# Fitting a minibinder to a bacterial TIR domain

The surface this binder covers belongs to a bacterial TIR domain-containing protein. It is built from helices and adjoining loops, with exposed aromatic rings beside a flatter stretch of glycine and alanine. Two helices of an 81-residue minibinder lie across it.

Target sequence: MSKQVFISHSNADSEWARLFADALRQHGIRVWLDQSQIKAGESLGEALEAGLRESDVLVALIDPQTSFRPNLYFELGAAIGMGKRVVPIVPRGLDDSKLPLQLRLRRYLIRESPENTAEQLADSLKAA

Starting binder: SEEERKEMKEYIKEIFNKLESYVRLVKNNGGNVEAIKEFVKEFYPEFRKELLKKSEEAGEKLFSEEELKKEYERVMKVVNQ

A model of the two together, with the target as the first chain:
């Protein structure tokens, strides 16, 4: 019924990601934020599996300050391996040689305000 | 330093254990194994590049090429199972 979005982000983007998630929810989109809430003793695999299996789209928030994120590679590989749509959200002016190849090959959104970016993503999901 | 080398060795094992977990996740869900294989192949040189950068910043090589390759091959074995 409603689309669900899995949001992959660095710790540096936690506040922006939360505002973005709230804005997406106001558009009727369900949102799963990644592992920032995994507690000691919980399996990363179980939480991630449920989040990805239930999501239609993985959104990769690219942090302008962080060039290498092993978890991004893992989440991206899993999403593509499970047949999920991937939408990168990229800061304006980013040197895209620092992105995994699969993200560079995809049409992406330019990061603006959380609200503006959420509206653009919601529109993109309707057109699909 | 010896402490930095030990920390790096543990970091490498942790990263490849996580990578293995994601590979198993995809396989357990009937996913596209060839896509995961390509991502693991892409990950290895980028991770090695990061380790070399960290070694340059520390002023010494912090990891063993042989140990890194063994971890990569271990995960590739899981991919190919």
């Amino acid at each position: 019924m409603s689309k669900q979005v899995f949001i992959s982000h660095s710790n540096a983007d936690s506040e922006w990601a939360r505002l973005f998630a709230d804005a997406l929810r106001q558009h009727g989109i369900r949102v799963w934020l990644d592992q920032s809430q995994i507690k000691a003793g919980e399996s990363l695999g179980e939480a991630l599996e449920a989040g990805l299996r239930e999501s239609d789209v993985l959104v990769a928030l690219i942090d302008p300050q962080t060039s290498f994120r092993p978890n991004l590679y893992f989440e991206l590989g899993a999403a593509i391996g499970m047949g999920k749509r991937v939408v990168p959200i990229v800061p304006r002016g980013l040197d895209d040689s620092k992105l995994p190849l699969q993200l560079r090959l995809r049409r992406y959104l330019i990061r603006e305000s959380p609200e503006n970016t959420a509206e653009q993503l919601a529109d993109s999901l309707k057109a699909a | 330093s010896e402490e930095e080398r030990k920390e790096m060795k543990e970091y490498i094992k942790e990263i490849f254990n996580k990578l293995e977990s994601y590979v198993r996740l995809v396989k357990n869900n009937g996913g596209n194994v060839e896509a995961i294989k390509e991502f693991v192949k892409e990950f290895y040189p980028e991770f090695r590049k990061e380790l070399l950068k960290k070694s340059e910043e520390a002023g010494e090589k912090l990891f063993s090429e042989e140990e890194l390759k063994k971890e990569y091959e271990r995960v590739m074995k899981v991919v190919n199972q």

Every structure and binding outcome here comes from computation, not experiment. Each variant is compared with its parent, the best design so far, and only a variant that beats the parent passes on its changes. Residues are the binder's unless marked as the target's.

## 1. Positions 15 and 47

Ile15, in the first helix, touches target Pro70, while Phe47, in the second, meets target Phe68. What happens with arginine in place of Ile15 and leucine in place of Phe47?

Result: Predicted affinity is much lower, and the binder can no longer be placed reliably. A charge at a nonpolar contact may be costly, though neither change is tested alone.

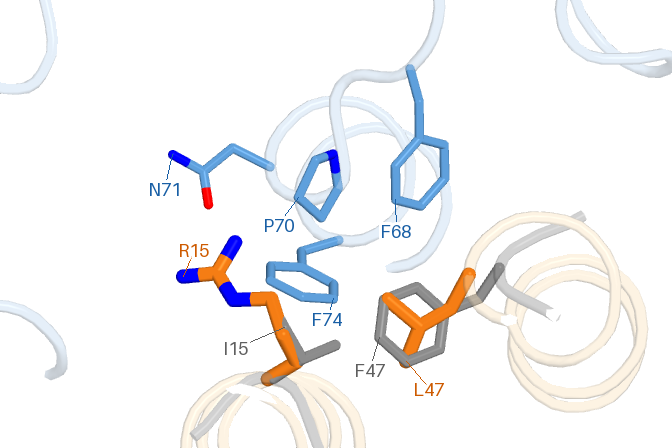
Arg15 and Leu47 (orange) replace the old side chains (gray) near target Phe68 and Pro70 (blue). Here and below, any dashes link polar atoms that lie close in one sampled model; a bond that most other predictions lack is treated as absent in the text.

## 2. Positions 42, 43 and 47

Glu42 touches target Tyr73 and hydrogen-bonds to the target's Leu101 backbone. Phe43 nestles among target Phe68, Pro70, Tyr73 and Phe74, sharing the first with Phe47. How about valine in place of Glu42, arginine in place of Phe43 and methionine in place of Phe47?

Result: The modelled interface deteriorates. Val42 loses the hydrogen bond, Arg43 misses both target phenylalanines, and Met47 finds no lasting partner. The aromatic cluster probably loosens.

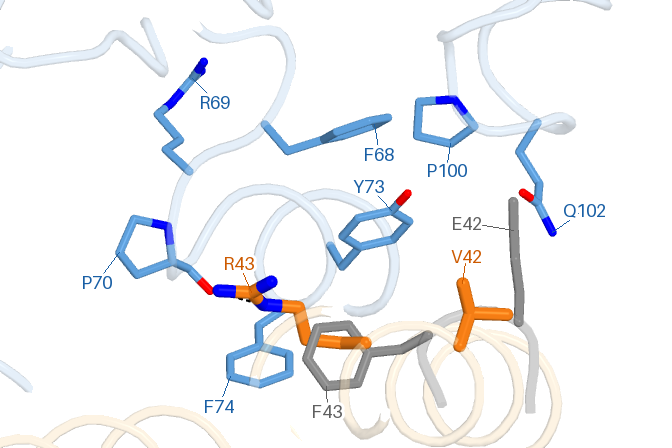
Arg43 and Val42 with target Phe68, Pro70, Tyr73 and Phe74.

## 3. Positions 29, 36 and 42

Asn29 hydrogen-bonds to target Glu49 and touches target Met82, Ile36 covers target Gly77, and Glu42 reaches target Tyr73 and Leu101. What follows from glutamine in place of Asn29, methionine in place of Ile36 and aspartate in place of Glu42?

Result: Predicted affinity is about the same. Met36 still covers target Gly77, while Gln29 and Asp42 merely graze the surface. The contacts leave unexplained why losing hydrogen bonds costs so little.

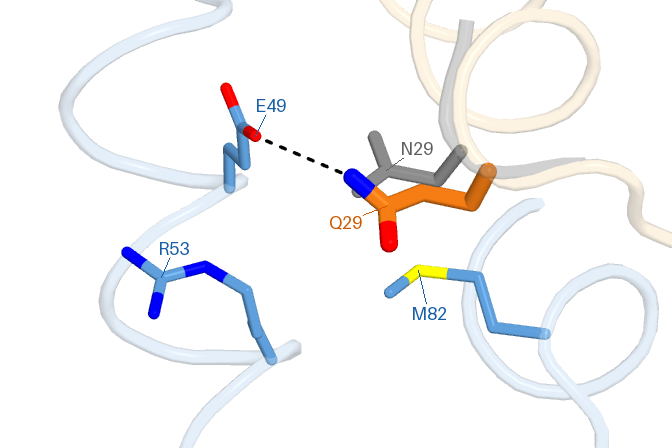
Gln29 with target Glu49, Arg53 and Met82.

## 4. Positions 46 and 50

Along the second helix, Glu46 rests on target Tyr73 and Glu50 on target Phe68. What about alanine in place of Glu46 and phenylalanine in place of Glu50?

Result: The modelled interface holds steady. Both new residues touch target Phe68, suggesting that neither acidic group is essential.

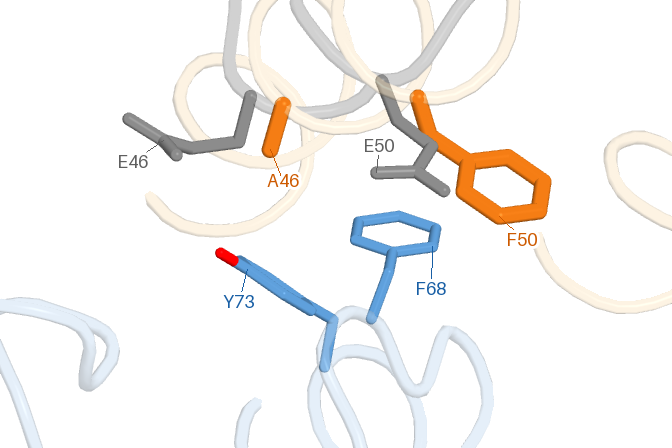
Ala46 and Phe50 with target Phe68 and Tyr73.

## 5. Positions 19, 22 and 31

Leu19 touches target Phe74, Tyr22 spans target Leu48, Phe74 and Glu75, and loop residue Gly31 skims target Gly81. What comes of phenylalanine in place of both Leu19 and Tyr22, with glutamine in place of Gly31?

Result: The changes are predicted to weaken binding. Phe19 keeps its partner, Gln31 makes only glancing contact, and Phe22 trades target Glu75 for Ala78. Phe43 loses target Phe74, perhaps crowded by the new ring at 19.

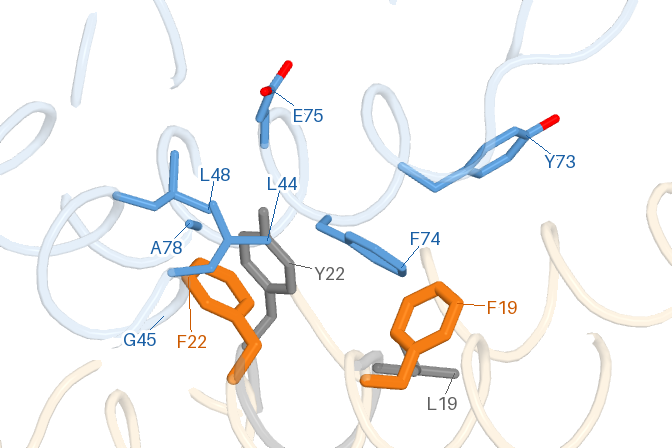
Phe22 and Phe19 with target Leu48, Phe74 and Glu75.

## 6. Positions 36 and 81

Ile36 lies over target Gly77, while the terminal Gln81 has no regular target partner. How does the binder fare with methionine in place of Ile36 and serine in place of Gln81?

Result: Predicted affinity is much higher, and this variant becomes the parent. Met36 covers target Gly77 and Ala78, and Glu42 gains target Pro100. Flexible methionine may suit this flat patch, but Ser81 could contribute, and Met36 brings no net gain alongside the other changes in variant 3.

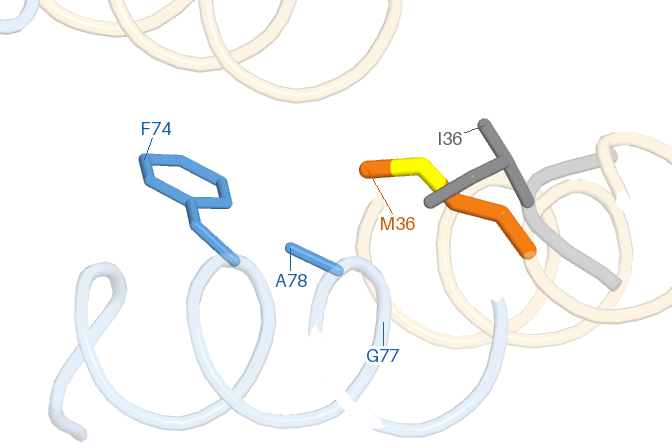
Met36 with target Phe74, Gly77 and Ala78.

## 7. Positions 19, 22 and 36

Leu19 meets target Phe74, Tyr22 now spans target Leu44, Leu48, Phe74 and Glu75, and Met36 covers the flat patch. What happens with isoleucine in place of Leu19, leucine in place of Tyr22 and glutamine in place of Met36?

Result: This is predicted to destabilize the complex. Ile19 keeps its contact, but Leu22 loses target Leu44 and Glu75, and Gln36 loses target Ala78. Thinner coverage is a plausible cause.

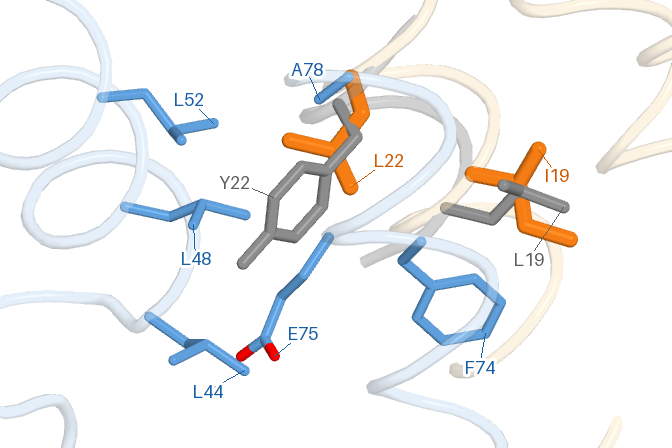
Leu22 and Ile19 with target Leu44, Leu48, Phe74 and Glu75.

## 8. Positions 18, 19 and 42

Lys18 hydrogen-bonds to target Asn71 and, like Leu19, touches target Phe74. Glu42 contacts target Tyr73, Pro100 and Leu101. How about arginine in place of Lys18, histidine in place of Leu19 and lysine in place of Glu42?

Result: Predicted affinity is lower. Arg18 and His19 preserve their contacts, but Lys42 loses the backbone hydrogen bond and only brushes target Tyr73. That loss, or histidine's polarity, may be responsible.

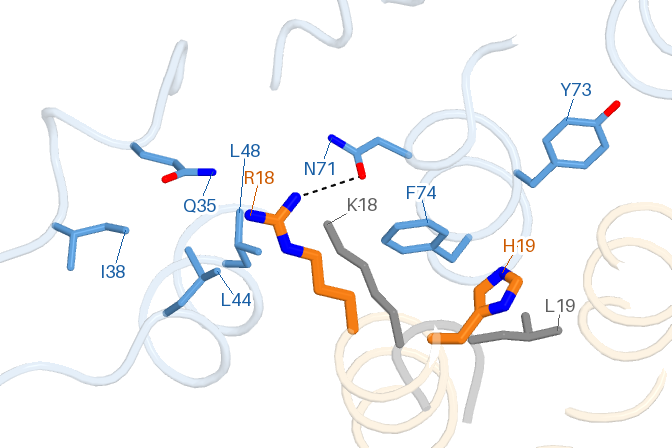
Arg18 and His19 with target Asn71 and Phe74.

## 9. Positions 29, 39 and 43

Asn29 now hydrogen-bonds to target Arg53, Phe39 covers target Leu76, Gly77, Ile80 and Gln102, and Phe43 fills the aromatic cluster. What follows from histidine in place of Asn29, tyrosine in place of Phe39 and alanine in place of Phe43?

Result: The modelled interface deteriorates sharply. His29 drops the hydrogen bond, and Tyr39 adds target Tyr73, the only partner Ala43 retains. The gap left by the ring at 43 seems the likeliest cause.

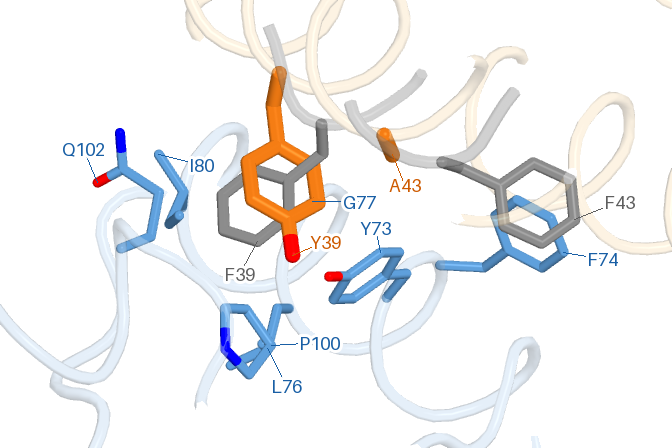
Tyr39 and Ala43 with target Tyr73, Phe74 and Leu76.

## 10. Positions 18, 19 and 26

Lys18 and Leu19 both lean on target Phe74, while Val26 sits against target Ala78 and Gly81. What about arginine in place of Lys18, methionine in place of Leu19 and leucine in place of Val26?

Result: The combination is predicted to weaken binding. Arg18 and Met19 keep the same partners, while Leu26 exchanges target Ala78 for Met82. Leucine may be too long here, though the contacts give no clear explanation.

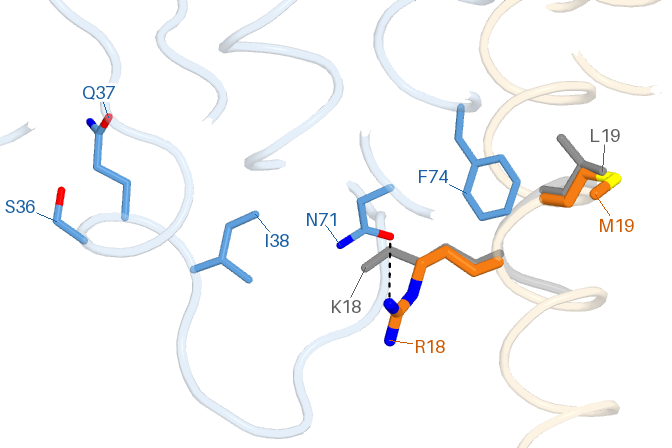
Arg18 and Met19 with target Ile38, Asn71 and Phe74.

## 11. Positions 3, 14 and 25

In the first helix, Glu3 makes no lasting target contact, Glu14 touches target Ala40, and Leu25 meets target Leu44, Glu49 and Met82. What comes of lysine in place of Glu3, aspartate in place of Glu14 and phenylalanine in place of Leu25?

Result: The modelled interface improves, and all three changes carry forward. Phe25 additionally reaches target Leu52 and Arg53, and Asp14 hydrogen-bonds to the target's Gly41 backbone. Broader packing and the new bond may both help.

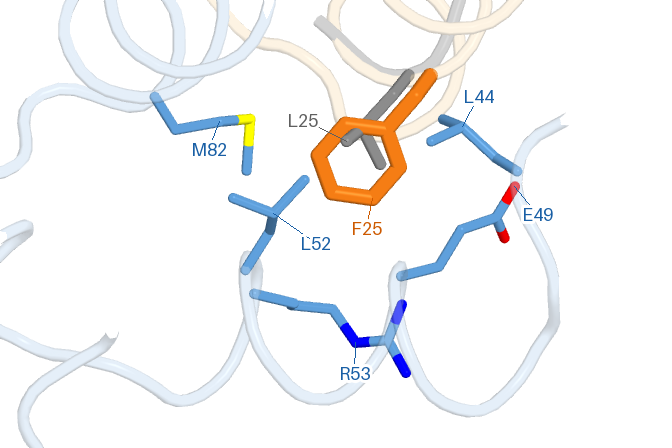
Phe25 with target Leu44, Glu49, Leu52, Arg53 and Met82.

## 12. Positions 25 and 43

Phe25 fills the site around target Leu52, and Phe43 the cluster around target Pro70. How does the binder fare with isoleucine in place of Phe25 and leucine in place of Phe43?

Result: Predicted affinity is lower. Ile25 touches only target Glu49, and Leu43 only target Tyr73 and Pro100. New hydrogen bonds from Tyr22 and Asn29 apparently cannot make up for the rings' broad surfaces.

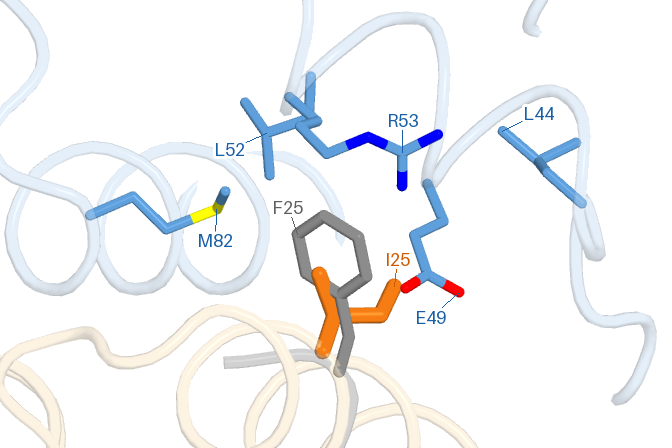
Ile25 with target Glu49, Leu52 and Met82.

## 13. Positions 15, 21 and 39

Ile15 touches target Ile38 and Pro70, Ser21 grazes target Ser43 and Leu44, and Phe39 covers target Leu76, Gly77, Ile80 and Gln102. What happens with valine in place of Ile15, aspartate in place of Ser21 and threonine in place of Phe39?

Result: The set is predicted to stabilize the complex, giving a new parent. Val15 keeps target Ile38, Asp21 settles against target Ser43 and Leu44, and Thr39 meets target Tyr73, Leu76 and Gly77. Smaller side chains at 15 and 39 may let the helices seat better.

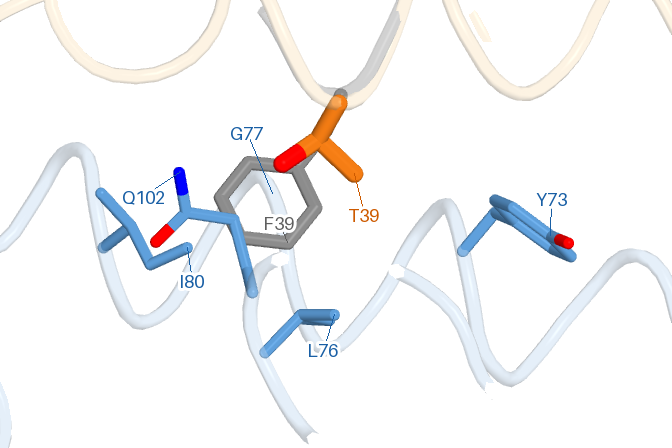
Thr39 with target Tyr73, Leu76 and Gly77.

## 14. Positions 25, 43 and 46

Phe25 contacts target Glu49, Leu52, Arg53 and Met82. Phe43 occupies the aromatic cluster, and Glu46 borders target Phe68 and Tyr73. How about tyrosine in place of Phe25, valine in place of Phe43 and tryptophan in place of Glu46?

Result: Predicted affinity is far lower. Tyr25 hydrogen-bonds to the target backbone but loses target Leu52, Trp46 adds target Arg69 and Pro70, and Val43 retains only target Tyr73. Shrinking residue 43 is again a likely cost.

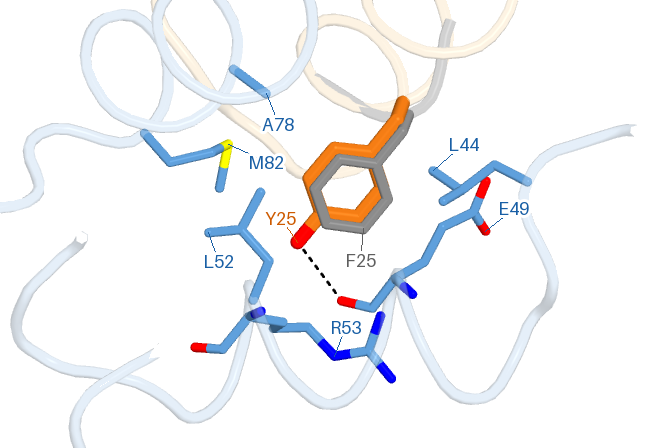
Tyr25 with target Glu49, Leu52 and Arg53.

## 15. Positions 15, 25 and 36

Val15 meets target Ile38, Phe25 the site around target Leu52, and Met36 target Gly77. What follows from restoring the starting residues, with isoleucine in place of both Val15 and Met36, and leucine in place of Phe25?

Result: The modelled interface deteriorates. Ile15 switches to target Pro70, Leu25 loses target Leu52 and Arg53, and Ile36 keeps its partner. Asp14 and Lys18 lose hydrogen bonds to the target backbone, suggesting that the first helix shifts.

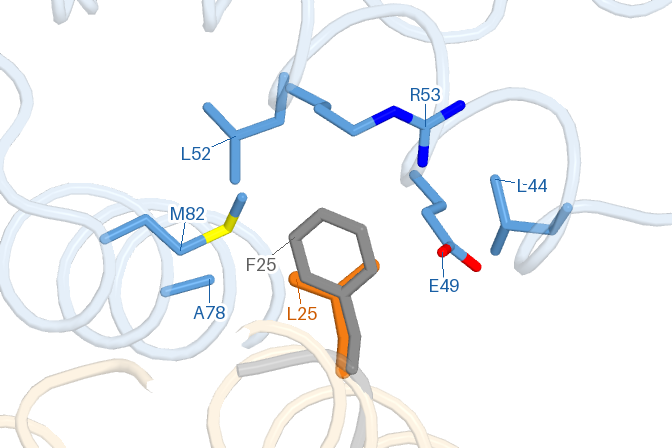
Leu25 with target Glu49, Leu52, Arg53 and Met82.

## 16. Positions 12 and 21

Ile12 has no consistent target partner, while Asp21 lies against target Ser43 and Leu44. What about valine in place of Ile12 and serine in place of Asp21?

Result: Predicted affinity is essentially unchanged, so the parent stays. Ser21 still touches target Leu44. This hints that the gain in variant 13 owes more to Val15 or Thr39 than to Asp21.

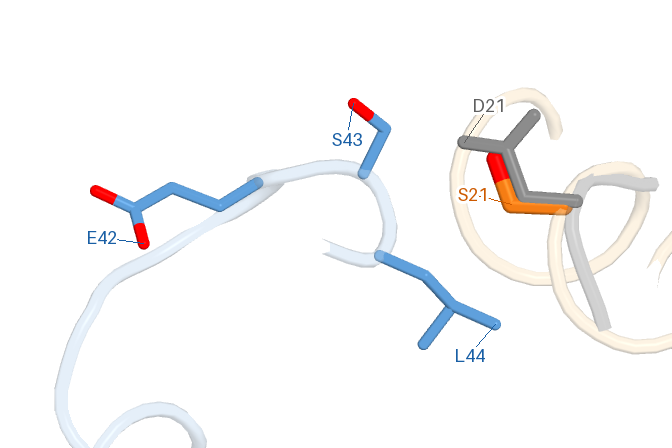
Ser21 with target Ser43 and Leu44.

## 17. Positions 22, 42 and 46

Tyr22 spans target Leu44, Leu52, Phe74, Glu75 and Ala78. Glu42 hydrogen-bonds to target Leu101, and Glu46 touches target Phe68 and Tyr73. What comes of methionine in place of Tyr22, leucine in place of Glu42 and glutamine in place of Glu46?

Result: These changes are predicted to weaken binding. Gln46 keeps its partners, but Met22 reaches only target Leu48, Phe74 and Ala78, and the Leu42 side chain cannot hydrogen-bond. Either loss could matter.

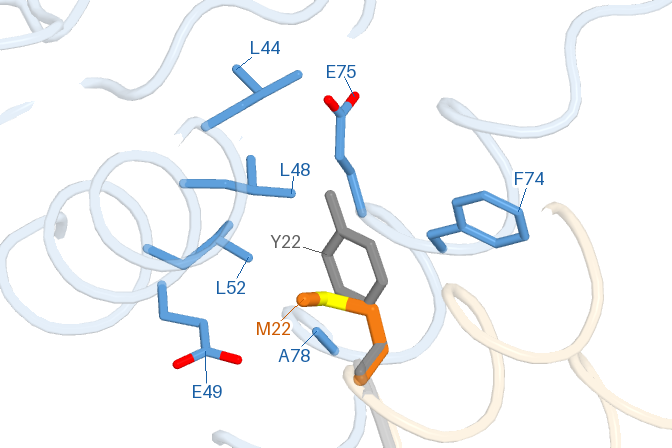
Met22 with target Leu48, Phe74 and Ala78.

## 18. Positions 18, 39 and 46

Lys18 now hydrogen-bonds to target Ser36, Gln37 and Asn71. Thr39 meets target Tyr73, Leu76 and Gly77, and Glu46 edges the aromatic cluster. What happens with glutamine in place of Lys18, tryptophan in place of Thr39 and leucine in place of Glu46?

Result: This is predicted to destabilize the complex greatly. Leu46 keeps its contacts and Trp39 adds target Ile80 and Gln102, but Gln18 retains only target Phe74. Asp14 and Val15 also lose contacts with the target's loop. Losing lysine's bonds, or accommodating tryptophan's bulk, may pull the first helix away.

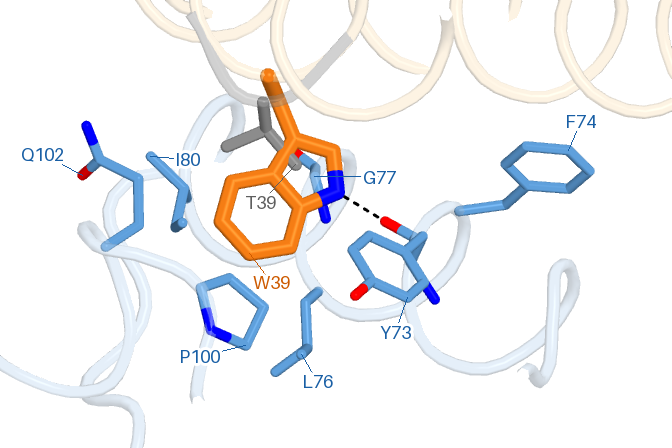
Trp39 with target Tyr73, Leu76, Ile80 and Gln102.

## 19. Positions 19, 21 and 31

Leu19 touches target Phe74, Asp21 meets target Ser43 and Leu44, and Gly31 skims target Gly81 and Met82. How about phenylalanine in place of Leu19, glutamine in place of Asp21 and histidine in place of Gly31?

Result: Predicted affinity is lower. Phe19 adds target Tyr73 and His31 forms a backbone hydrogen bond with target Gly81, but Gln21 only brushes target Gly45. Asp14, Val26 and Thr39 each lose packing, so the added bulk may disturb the overall fit.

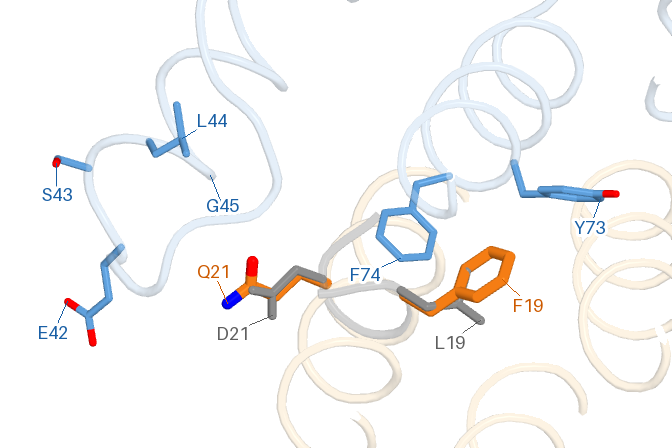
Gln21 and Phe19 with target Ser43, Leu44, Tyr73 and Phe74.

## What this target wants

The best design is variant 13, with much higher predicted affinity than the start and a confidently modelled interface. It carries Met36 and Ser81 from variant 6, Lys3, Asp14 and Phe25 from variant 11, and its own Val15, Asp21 and Thr39.

Final binder: SEKERKEMKEYIKDVFNKLEDYVRFVKNNGGNVEAMKETVKEFYPEFRKELLKKSEEAGEKLFSEEELKKEYERVMKVVNS

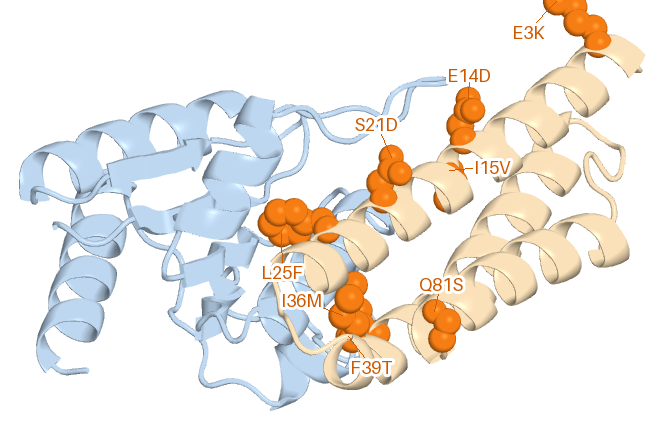
The final complex, with the target pale blue, the binder pale orange and side chains that differ from the start as orange spheres.

Because changes come in groups, preferences at single positions are inferences. The predictions favor three aromatic anchors: Phe43 among target Phe68, Pro70, Tyr73 and Phe74, Tyr22 across target Leu44, Phe74 and Glu75, and Phe25 against target Leu52, Arg53 and Met82. Between them, they favor moderate bulk, with Leu19 on target Phe74, and compact Val26 and Thr39 plus flexible Met36 over the flat stretch.

Around this core, the predictions favor Asp14, Val15 and Lys18 engaging the target loop from Ser36 to Ala40, and Glu42 reaching the target's Leu101 backbone. Positions 21, 46 and 50 appear more tolerant. The models argue against removing the anchor rings, especially at 43, against charge at 15, and against extra bulk at 19. Added contacts from large side chains do not by themselves raise predicted affinity.